Biochemist: The target is a PTS EIIB type-2 domain-containing protein from Paenibacillus, possibly just one domain of it: MRKIIVVCNSGLGTSIMIRMNVEALLKEFGLKAWVEHTDVTSMEAHDADLIIGSSYILDSLDSISGIEMIGLEDLIDRQYLKKMLTESTTFQLWVG

The starting binder is an antibody Fv: VH: EVQLVQSGAEVKKPGESLKISCKGSGYTGKSTQIGWVRQMPGKGLEWMGIIKPSDSDARYSPSFQGQVTISADKSISTAYLQWSSLKASDTAMYYCAREDNRYIRLWYFDYWGQGTLVTVSS VL: QSVLTQPPSVSGAPGQRVTISCTGSSSNTGGRTIIHWYQQLPGTAPKLLIYGFIFRPSGVPDRFSGSKSGTSASLAITGLQSEDEADYYCQSGVRKPSIDVFGGGTKLTVL

The two are predicted to dock like this:
């Protein structure tokens, strides 16, 4: 099963918004994936194909080798998120 | 054009210290990481470790933890690989390589230095 | 941490197709890690050849291609040329600890 993790620091509204936008974009492209959010302290326990979060938060993480990460500069704009997703290697492989 | 220029070849004796360098140019370096790779004569590539110069955060392969020190000076876009006491078994080619981790992070080395040959013999 | 297995050597005649495999253990690679490929011509530094299983950077000829099957990757070279004689390495990540690893390398000989 395809899996996306949204990493947030504690902003429940923000993390839900990012997750909802990711789910909407997956539907737009006819893709199915499990999307969940987690906080920074739980990140290493999760298995994922793609990690999405603010650039600021992801810069503070130890790298998780071999897993693509998308650092967002804008957490709200869905068109910006769409651009970032369509530029990702993982998403491109899923779309085929 | 992105370039990684390494310091020149070294001939050393066992027990001596050594610090080799890798200077980057042609990129901003903010989210860049610099890895170090060893290649012993006639052997394959070995990932030694990596550093994010912006915060001097280094990670090591278990095989190299405690054996070398990886450091950086972001003000001159330079990463370093250092031994406090060289052994003959440290004789190898040492490469630095860049990971560009700006927004989309995939963890591959897109540019490599030319290599620094280190020879350690009595 | 030789968790990525490659054949030690492959060979082919000019014009032929060769493939090089890179196989990882799912427990060591986390089952979801991305694989990249590098070419090392004799006496030179390695060079990025394929990233993200299948993508070619600018300047890499399209006779080089990559593919994915589960935790395994393959590099294919079609229209084999004498200048393709080199060592080829795959690279991936390990999750515990979080580090990168190279495969053992494959020497390609052009007959």
């Amino acid at each position: 099963m395809r899996k996306i993790i949204v990493v947030c620091n504690s902003g429940l509204g923000t993390s839900i918004m990012i997750r909802m936008n990711v789910e909407a974009l997956l539907k737009e492209f006819g893709l199915k994936a499990w999307v969940e959010h987690t906080d920074v302290t739980s990140m290493e326990a999760h298995d994922a194909d793609l990690i999405i979060g603010s650039s600021y938060i992801l810069d503070s993480l130890d790298s998780i080798s071999g897993i693509e990460m998308i650092g967002l500069e804008d957490l709200i704009d869905r068109q910006y998120l769409k651009k970032m997703l369509t530029e990702s290697t993982t998403f491109q492989l899923w779309v085929g | 054009e992105v370039q990684l220029v390494q310091s020149g070849a070294e001939v050393k004796k066992p027990g001596e210290s050594l610090k080799i360098s890798c200077k980057g140019s042609g990129y901003t370096g903010k989210s860049t990481q610099i890895g170090w790779v060893r290649q012993m004569p006639g052997k394959g590539l070995e990932w030694m470790g990596i550093i994010k110069p912006s915060d001097s955060d280094a990670r090591y392969s278990p095989s190299f933890q405690g054996q070398v020190t990886i450091s950086a000076d972001k003000s001159i876009s330079t990463a370093y690989l250092q031994w406090s006491s060289l052994k003959a078994s440290d004789t190898a080619m040492y490469y630095c390589a860049r990971e560009d981790n700006r927004y989309i992070r995939l963890w591959y080395f897109d540019y490599w230095g030319q290599g620094t040959l280190v020879t350690v013999s009595s | 941490q030789s968790v990525l297995t490659q054949p030690p050597s492959v060979s082919g005649a000019p014009g032929q197709r060769v493939t090089i495999s890179c196989t990882g253990s799912s427990s060591n690679t986390g089952g979801r890690t991305i694989i990249h490929w590098y070419q090392q011509l004799p006496g030179t530094a390695p060079k990025l050849l394929i990233y993200g299983f299948i993508f070619r950077p600018s300047g890499v000829p399209d006779r080089f291609s990559g593919s994915k099957s589960g935790t395994s990757a393959s590099l294919a070279i079609t229209g084999l040329q004498s200048e393709d004689e080199a060592d080829y390495y795959c690279q991936s990540g390990v999750r515990k600890p979080s580090i990168d690893v190279f495969g053992g390398g494959t020497k390609l000989t052009v007959l």

Where do they meet?

Structural biologist: Every structure and outcome here is a prediction, with no binding measurement behind it. Numbering runs sequentially along each chain. Heavy-chain CDR-H3 forms backbone hydrogen bonds with target strand residues Met69 and Gly71. Both chains meet the target's loop from Asp62 to Glu68. The light chain also reaches the target's acidic Asp47 and Asp49 and its helical Thr89, Gln92 and Leu93.

Biochemist: The first round is light-chain F55L, in CDR-L2. The phenylalanine rests against target Thr89, Gln92 and Leu93. What happens?

Structural biologist: The edit is predicted to be beneficial, and this design becomes the current lead. Leucine only grazes target Thr89 and Gln92, while light-chain Ser98 gains contact with target Ser63. The aromatic ring seems dispensable, though the contacts don't explain the gain.

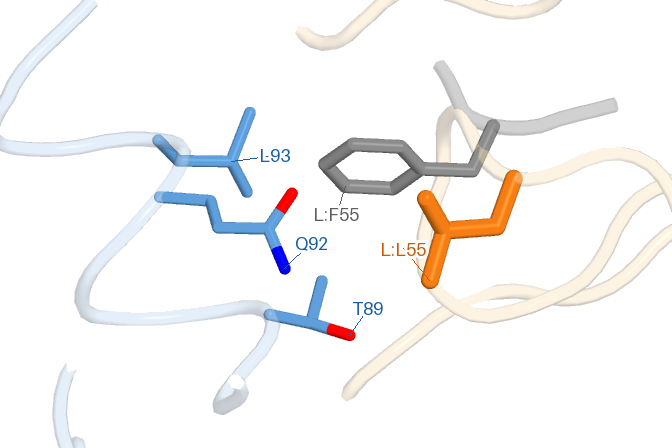
Light-chain F55L, with the old side chain gray, the new one orange, and target Thr89, Gln92 and Leu93 blue. Throughout, dashed lines are the polar contacts of just the one model drawn; a bond that most other predictions lack is treated as absent in the text.

Biochemist: What about heavy-chain K30R/light-chain R32N? The CDR-H1 lysine has no stable target contact. The CDR-L1 arginine forms salt bridges with target Asp47 and Asp49, touches Ala48 and hydrogen-bonds to the Met1 backbone.

Structural biologist: That pair is predicted to be deleterious and is dropped. The new heavy-chain arginine finds no partner, and the asparagine hardly reaches the acidic patch. Losing the salt bridges is the likely cost, although the edits aren't separated.

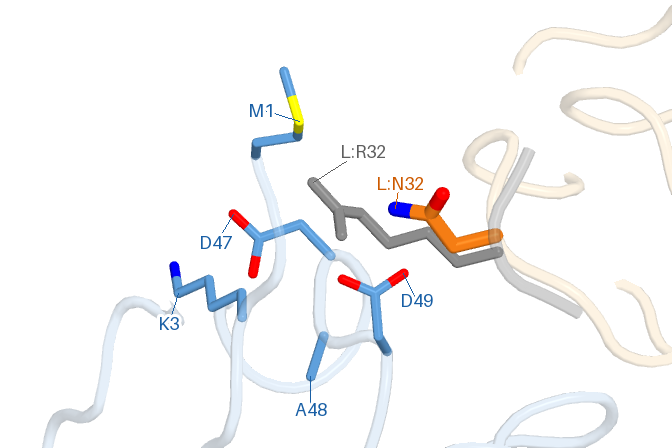
Light-chain R32N beside target Met1, Asp47 and Asp49.

Biochemist: And heavy-chain W107I? This CDR-H3 tryptophan lies against target Gly66 and Met69 and hydrogen-bonds to the Ile67 backbone.

Structural biologist: It is predicted to be strongly deleterious, so tryptophan stays. No reliable binding arrangement emerges. Isoleucine lacks both the broad ring and its NH donor, which probably anchor this target loop.

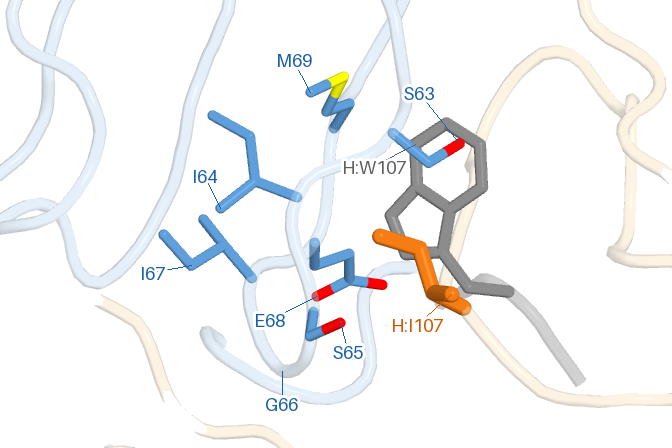
Heavy-chain W107I with target Ser63 through Met69.

Biochemist: Next is light-chain R32H/D100Q. The arginine pairs with target Asp47 and Asp49, and the CDR-L3 aspartate hydrogen-bonds to target Ser65.

Structural biologist: The predicted effect is neutral, leaving the current lead in place. Histidine still covers the acidic patch and hydrogen-bonds to target Asp49. Glutamine only brushes target Ser65, which gains hydrogen bonds with heavy-chain Arg59 and light-chain Ser98. These replacements may offset the losses.

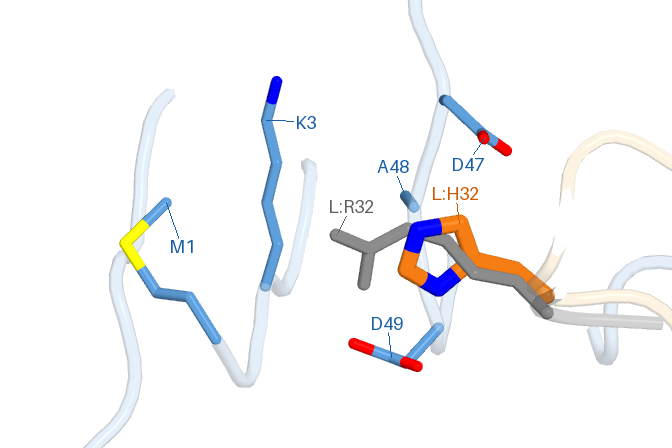
Light-chain R32H near target Asp47, Ala48 and Asp49.

Biochemist: How does heavy-chain K52Y/light-chain D100W fare? The CDR-H2 lysine bonds to the target's Asp59 backbone and forms a salt bridge with Asp62. The aspartate bonds to target Ser65.

Structural biologist: Together they are predicted to be beneficial, and both join the current lead. Tyrosine rests on target Asp59, while tryptophan just skims Ser65. Heavy-chain Arg59 now pairs with target Asp62 and heavy-chain Asn101 bonds to the target's Leu58 backbone, though heavy-chain Arg105 loses its bridge to target Asp59. The rearranged network may fit better, but neither edit can be credited alone.

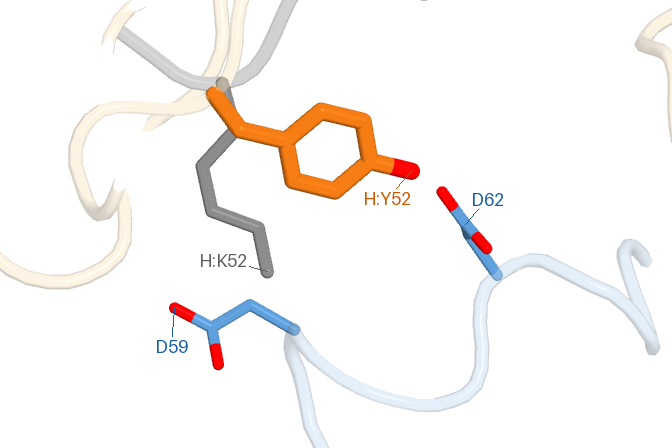
Heavy-chain K52Y with target Asp59 and Asp62.

Biochemist: Light-chain I54K changes a CDR-L2 isoleucine that touches target Leu93. What follows?

Structural biologist: A strongly deleterious effect is predicted, and the edit is discarded. Lysine still touches target Leu93, but heavy-chain contacts with target Leu58, Asp59 and Ser88 disappear. A charged side chain is plausibly a poor partner for leucine.

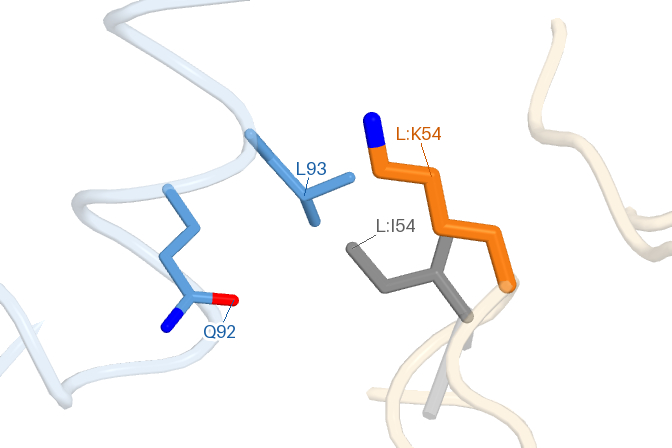
Light-chain I54K beside target Gln92 and Leu93.

Biochemist: Then comes heavy-chain W107I/light-chain G93F. The tryptophan now contacts target Ile64 through Ile67, plus Met69. The CDR-L3 glycine grazes target Ser65 and Gly66.

Structural biologist: This round is predicted to be strongly deleterious, and nothing is kept. The complex can't be modelled with confidence. The tryptophan edit did that alone, so we learn only that phenylalanine doesn't rescue it.

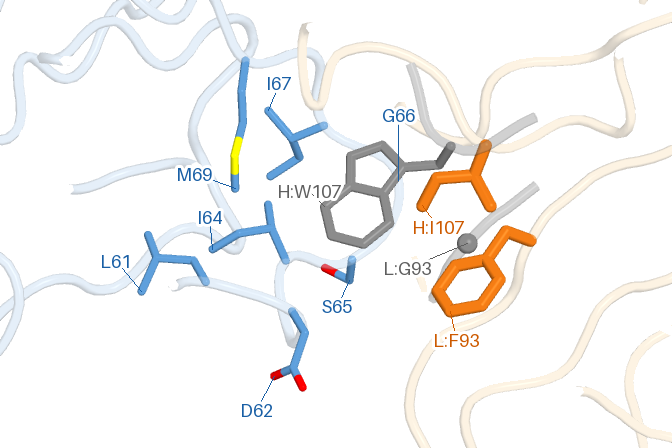
Heavy-chain W107I/light-chain G93F around target Ser65, Gly66 and Met69.

Biochemist: What of light-chain I34H/I54K? The first isoleucine, in CDR-L1, shares a backbone hydrogen bond with target Gly66, and the second touches target Leu93.

Structural biologist: The current lead stands, as the pair is predicted to be strongly deleterious. Histidine keeps the backbone bond, touches target Thr89 and hydrogen-bonds to Thr90, while lysine remains on Leu93. The lysine edit could account for the result by itself, leaving histidine's part unclear.

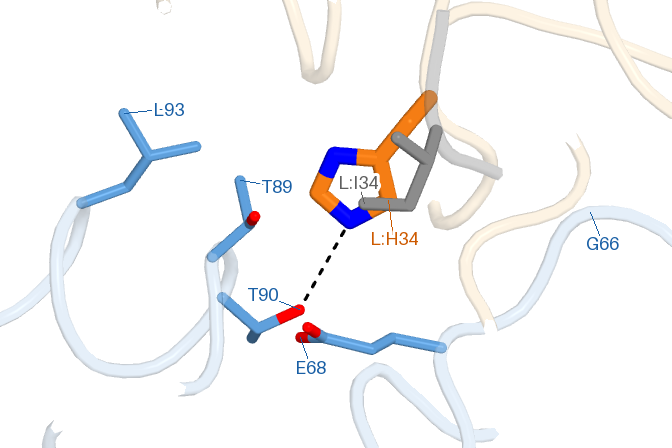
Light-chain I34H among target Gly66, Glu68, Thr89 and Thr90.

Biochemist: And light-chain R32I/T33S? The arginine bridges target Asp47 and Asp49, and the neighbouring threonine sits against target Gly66.

Structural biologist: These are predicted to be strongly deleterious and aren't retained. Both new residues scarcely reach target Gly66, and light-chain Ile34 loses its backbone bond there. Isoleucine offers the aspartates neither charge nor side-chain hydrogen bonds, a likely cost, though serine may contribute.

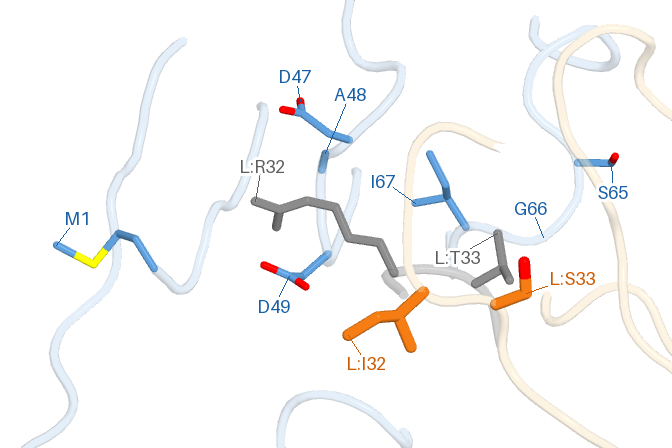
Light-chain R32I/T33S with target Asp47, Asp49 and Gly66.

Biochemist: Next is heavy-chain L106M/light-chain T29Q. The CDR-H3 leucine touches target Glu68, while the CDR-L1 threonine has no persistent contact.

Structural biologist: This combination is predicted to be beneficial, so both edits enter the current lead. Methionine spans target Glu68 and Thr89, and glutamine stays unengaged. Light-chain Ile34 gains contact with target Glu68, the light-chain Gly52 backbone bonds to target Thr89, and heavy-chain Arg105 pairs with target Asp62. Flexible methionine may help the loops settle, but its effect isn't isolated.

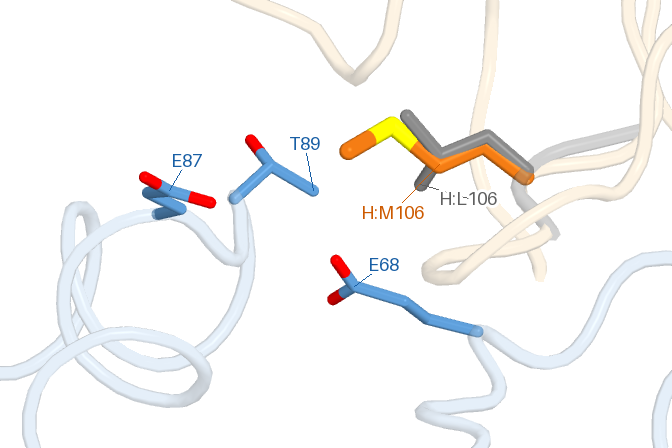
Heavy-chain L106M beside target Glu68, Glu87 and Thr89.

Biochemist: What does light-chain I34H/G93F do? The isoleucine contacts target Gly66 and Glu68, and the glycine lightly touches Ser65 and Gly66.

Structural biologist: It is predicted to be strongly deleterious and is set aside. Histidine contacts target Glu68, Thr89 and Thr90 but loses the Gly66 backbone bond. Phenylalanine presses against target Ser65 and Gly66. Two added rings may crowd this loop.

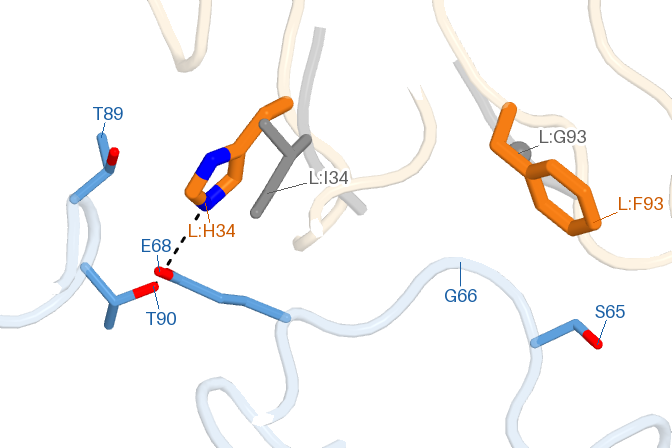
Light-chain I34H/G93F with target Ser65, Gly66, Glu68 and Thr90.

Biochemist: And heavy-chain M106L/light-chain I34H? The methionine touches target Glu68 and Thr89, the isoleucine Gly66 and Glu68.

Structural biologist: Here the predicted effect is deleterious, and the current lead holds. Leucine keeps both contacts, while histidine keeps the target Gly66 bond and trades Glu68 for Thr89. Light-chain Gly52 loses its bond to target Thr89, suggesting a poorer local fit that either edit could cause.

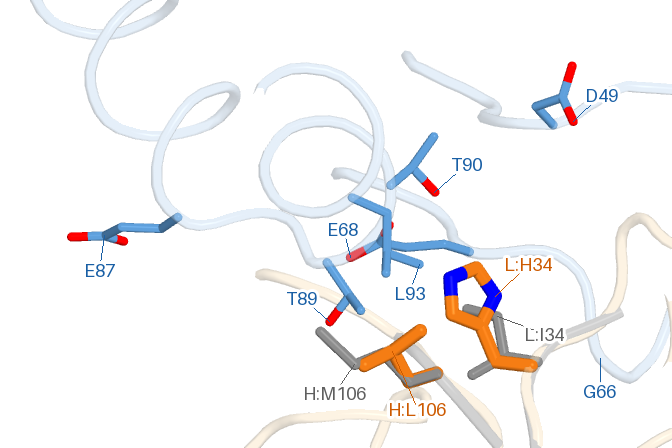
Heavy-chain M106L/light-chain I34H near target Gly66, Glu68 and Thr89.

Biochemist: How about heavy-chain Q33F/M106L? The CDR-H1 glutamine just brushes target Asp62, and the methionine lies on Glu68 and Thr89.

Structural biologist: Neither is carried forward, since the pair is predicted to be strongly deleterious. Phenylalanine makes no stable contact, and leucine keeps both of methionine's. Hydrogen bonds from heavy-chain Asn101 to target Leu58 and light-chain Gly52 to target Thr89 vanish, so the harm may be indirect.

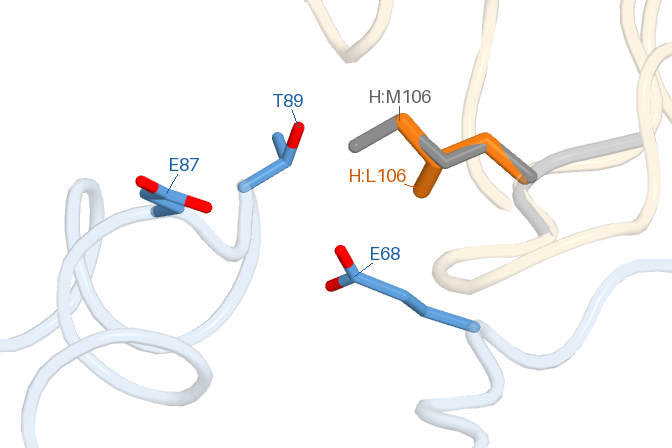
Heavy-chain M106L with target Glu68, Glu87 and Thr89.

Biochemist: Light-chain G52W/G93L replaces two glycines. The first, in CDR-L2, bonds through its backbone to target Thr89, and the second skims Ser65 and Gly66. The result?

Structural biologist: They are predicted to be strongly deleterious, so both glycines remain. There is no trustworthy model of the complex. One or both positions probably lack room for a large side chain.

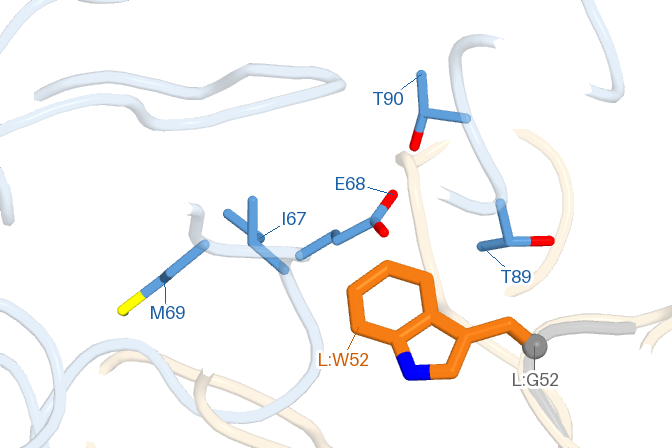
Light-chain G52W laid onto the earlier design's pose, near target Glu68, Thr89 and Thr90.

Biochemist: What about heavy-chain S54L/light-chain I34H? The CDR-H2 serine has no regular target partner, while the isoleucine meets target Gly66 and Glu68.

Structural biologist: This variant is predicted to be strongly deleterious and goes no further. Its placement on the target is uncertain, so contacts can't explain the result. Histidine's recurrence makes it the suspect.

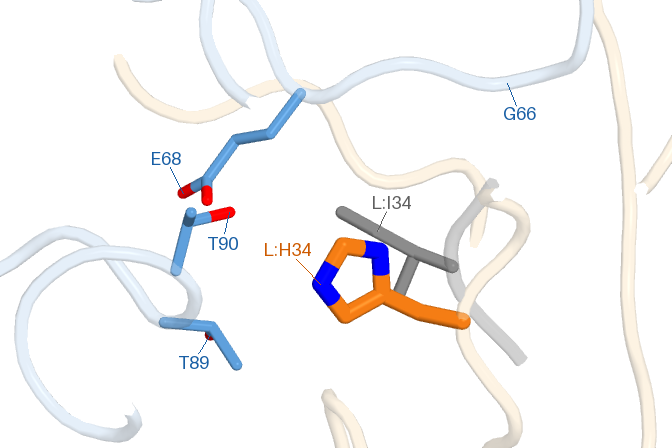
Light-chain I34H beside target Gly66, Glu68, Thr89 and Thr90.

Biochemist: And heavy-chain W107Y/light-chain I34L? The tryptophan covers much of the target's Asp62 to Met69 stretch, and the isoleucine adjoins it at Gly66 and Glu68.

Structural biologist: Though conservative, the pair is predicted to be strongly deleterious and is rejected. No dependable arrangement is found. This loop may demand particular shapes beyond aromatic or hydrophobic character, but the two effects can't be separated.

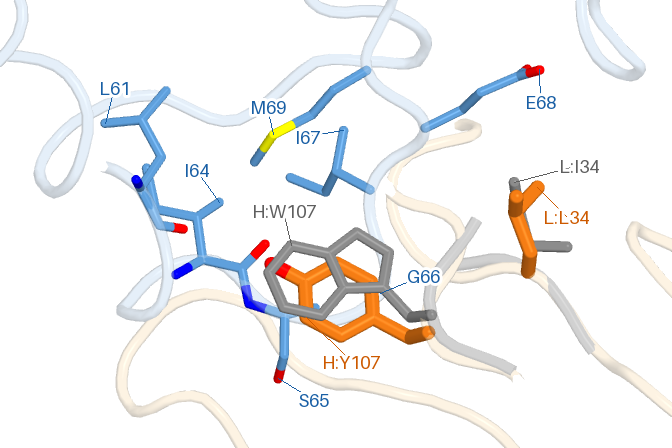
Heavy-chain W107Y/light-chain I34L laid onto the earlier design's pose, with target Ile64 through Met69.

Biochemist: What does heavy-chain Q33F do alone, replacing the glutamine that brushes target Asp62?

Structural biologist: By itself it is predicted to be strongly deleterious, so glutamine stays. Phenylalanine has no lasting contact, and heavy-chain Tyr52, Asn101 and Arg105 lose interactions with target Asp59, Leu58 and Asp62, respectively. The ring may displace neighbouring binder loops.

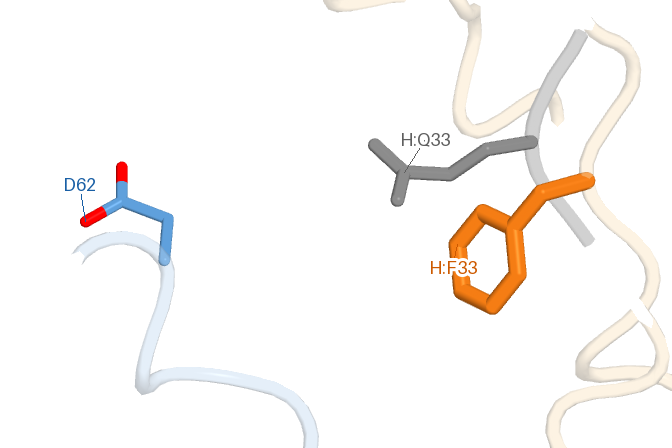
Heavy-chain Q33F near target Asp62.

Biochemist: And light-chain I34H alone, replacing the isoleucine that bonds to target Gly66 and rests on Glu68?

Structural biologist: It is predicted to be strongly deleterious and isn't adopted. No reliable complex emerges. Histidine probably fits poorly beside the target loop, despite its extra contacts in some pairs. Why the damage is milder alongside heavy-chain M106L is unexplained.

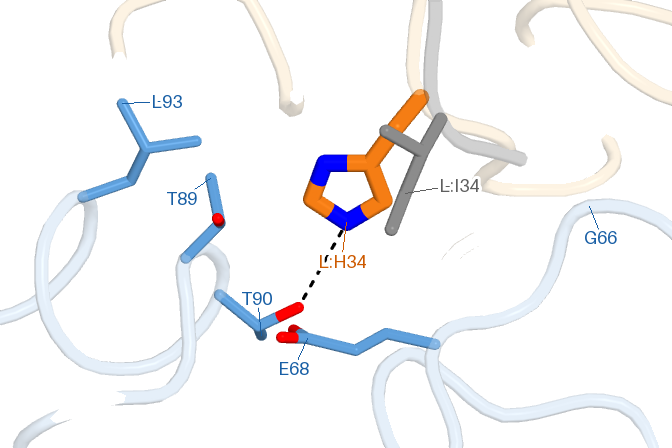
Light-chain I34H with target Gly66, Glu68, Thr89, Thr90 and Leu93.

Biochemist: Which design is best overall?

Structural biologist: The one carrying heavy-chain K52Y/L106M and light-chain T29Q/F55L/D100W. It is predicted to be far better than the start, with a confidently modelled interface: VH: EVQLVQSGAEVKKPGESLKISCKGSGYTGKSTQIGWVRQMPGKGLEWMGIIYPSDSDARYSPSFQGQVTISADKSISTAYLQWSSLKASDTAMYYCAREDNRYIRMWYFDYWGQGTLVTVSS VL: QSVLTQPPSVSGAPGQRVTISCTGSSSNQGGRTIIHWYQQLPGTAPKLLIYGFILRPSGVPDRFSGSKSGTSASLAITGLQSEDEADYYCQSGVRKPSIWVFGGGTKLTVL

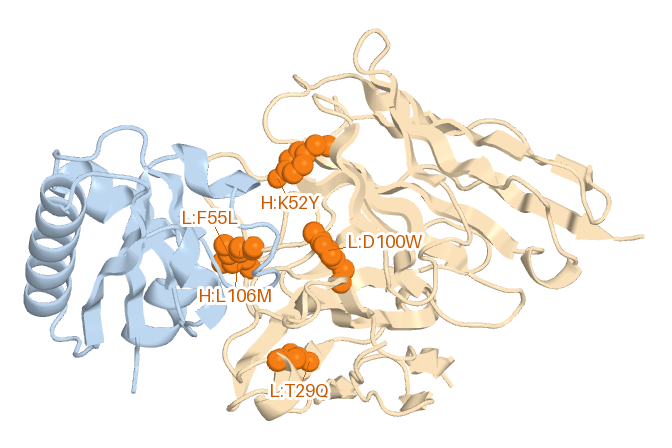
The whole final complex, with the target pale blue, the binder pale orange and side chains that differ from the start as orange spheres.

Biochemist: So what does this target want from a binder?

Structural biologist: The predictions favor a close fit around the target's Asp62 to Met69 stretch. Heavy-chain Trp107 supplies a broad ring and a hydrogen-bond donor, light-chain Ile34 a branched hydrophobic shape, and heavy-chain Tyr103 and Arg105 backbone pairing with the target strand.

The target's Asp47 and Asp49 appear to want a positive or hydrogen-bonding side chain long enough to reach them, such as light-chain Arg32. Its helix around Leu93 suits hydrophobic light-chain Ile54, with leucine preferred to phenylalanine at light-chain position 55. Heavy-chain Tyr52 with light-chain Trp100, and heavy-chain Met106 with light-chain Gln29, are supported only as pairs.

The predictions argue against shrinking heavy-chain Trp107, or putting histidine at light-chain position 34, lysine at light-chain position 54 or phenylalanine at heavy-chain position 33. Bulk at light-chain Gly52 and Gly93 also looks risky, though that evidence comes only from combined edits.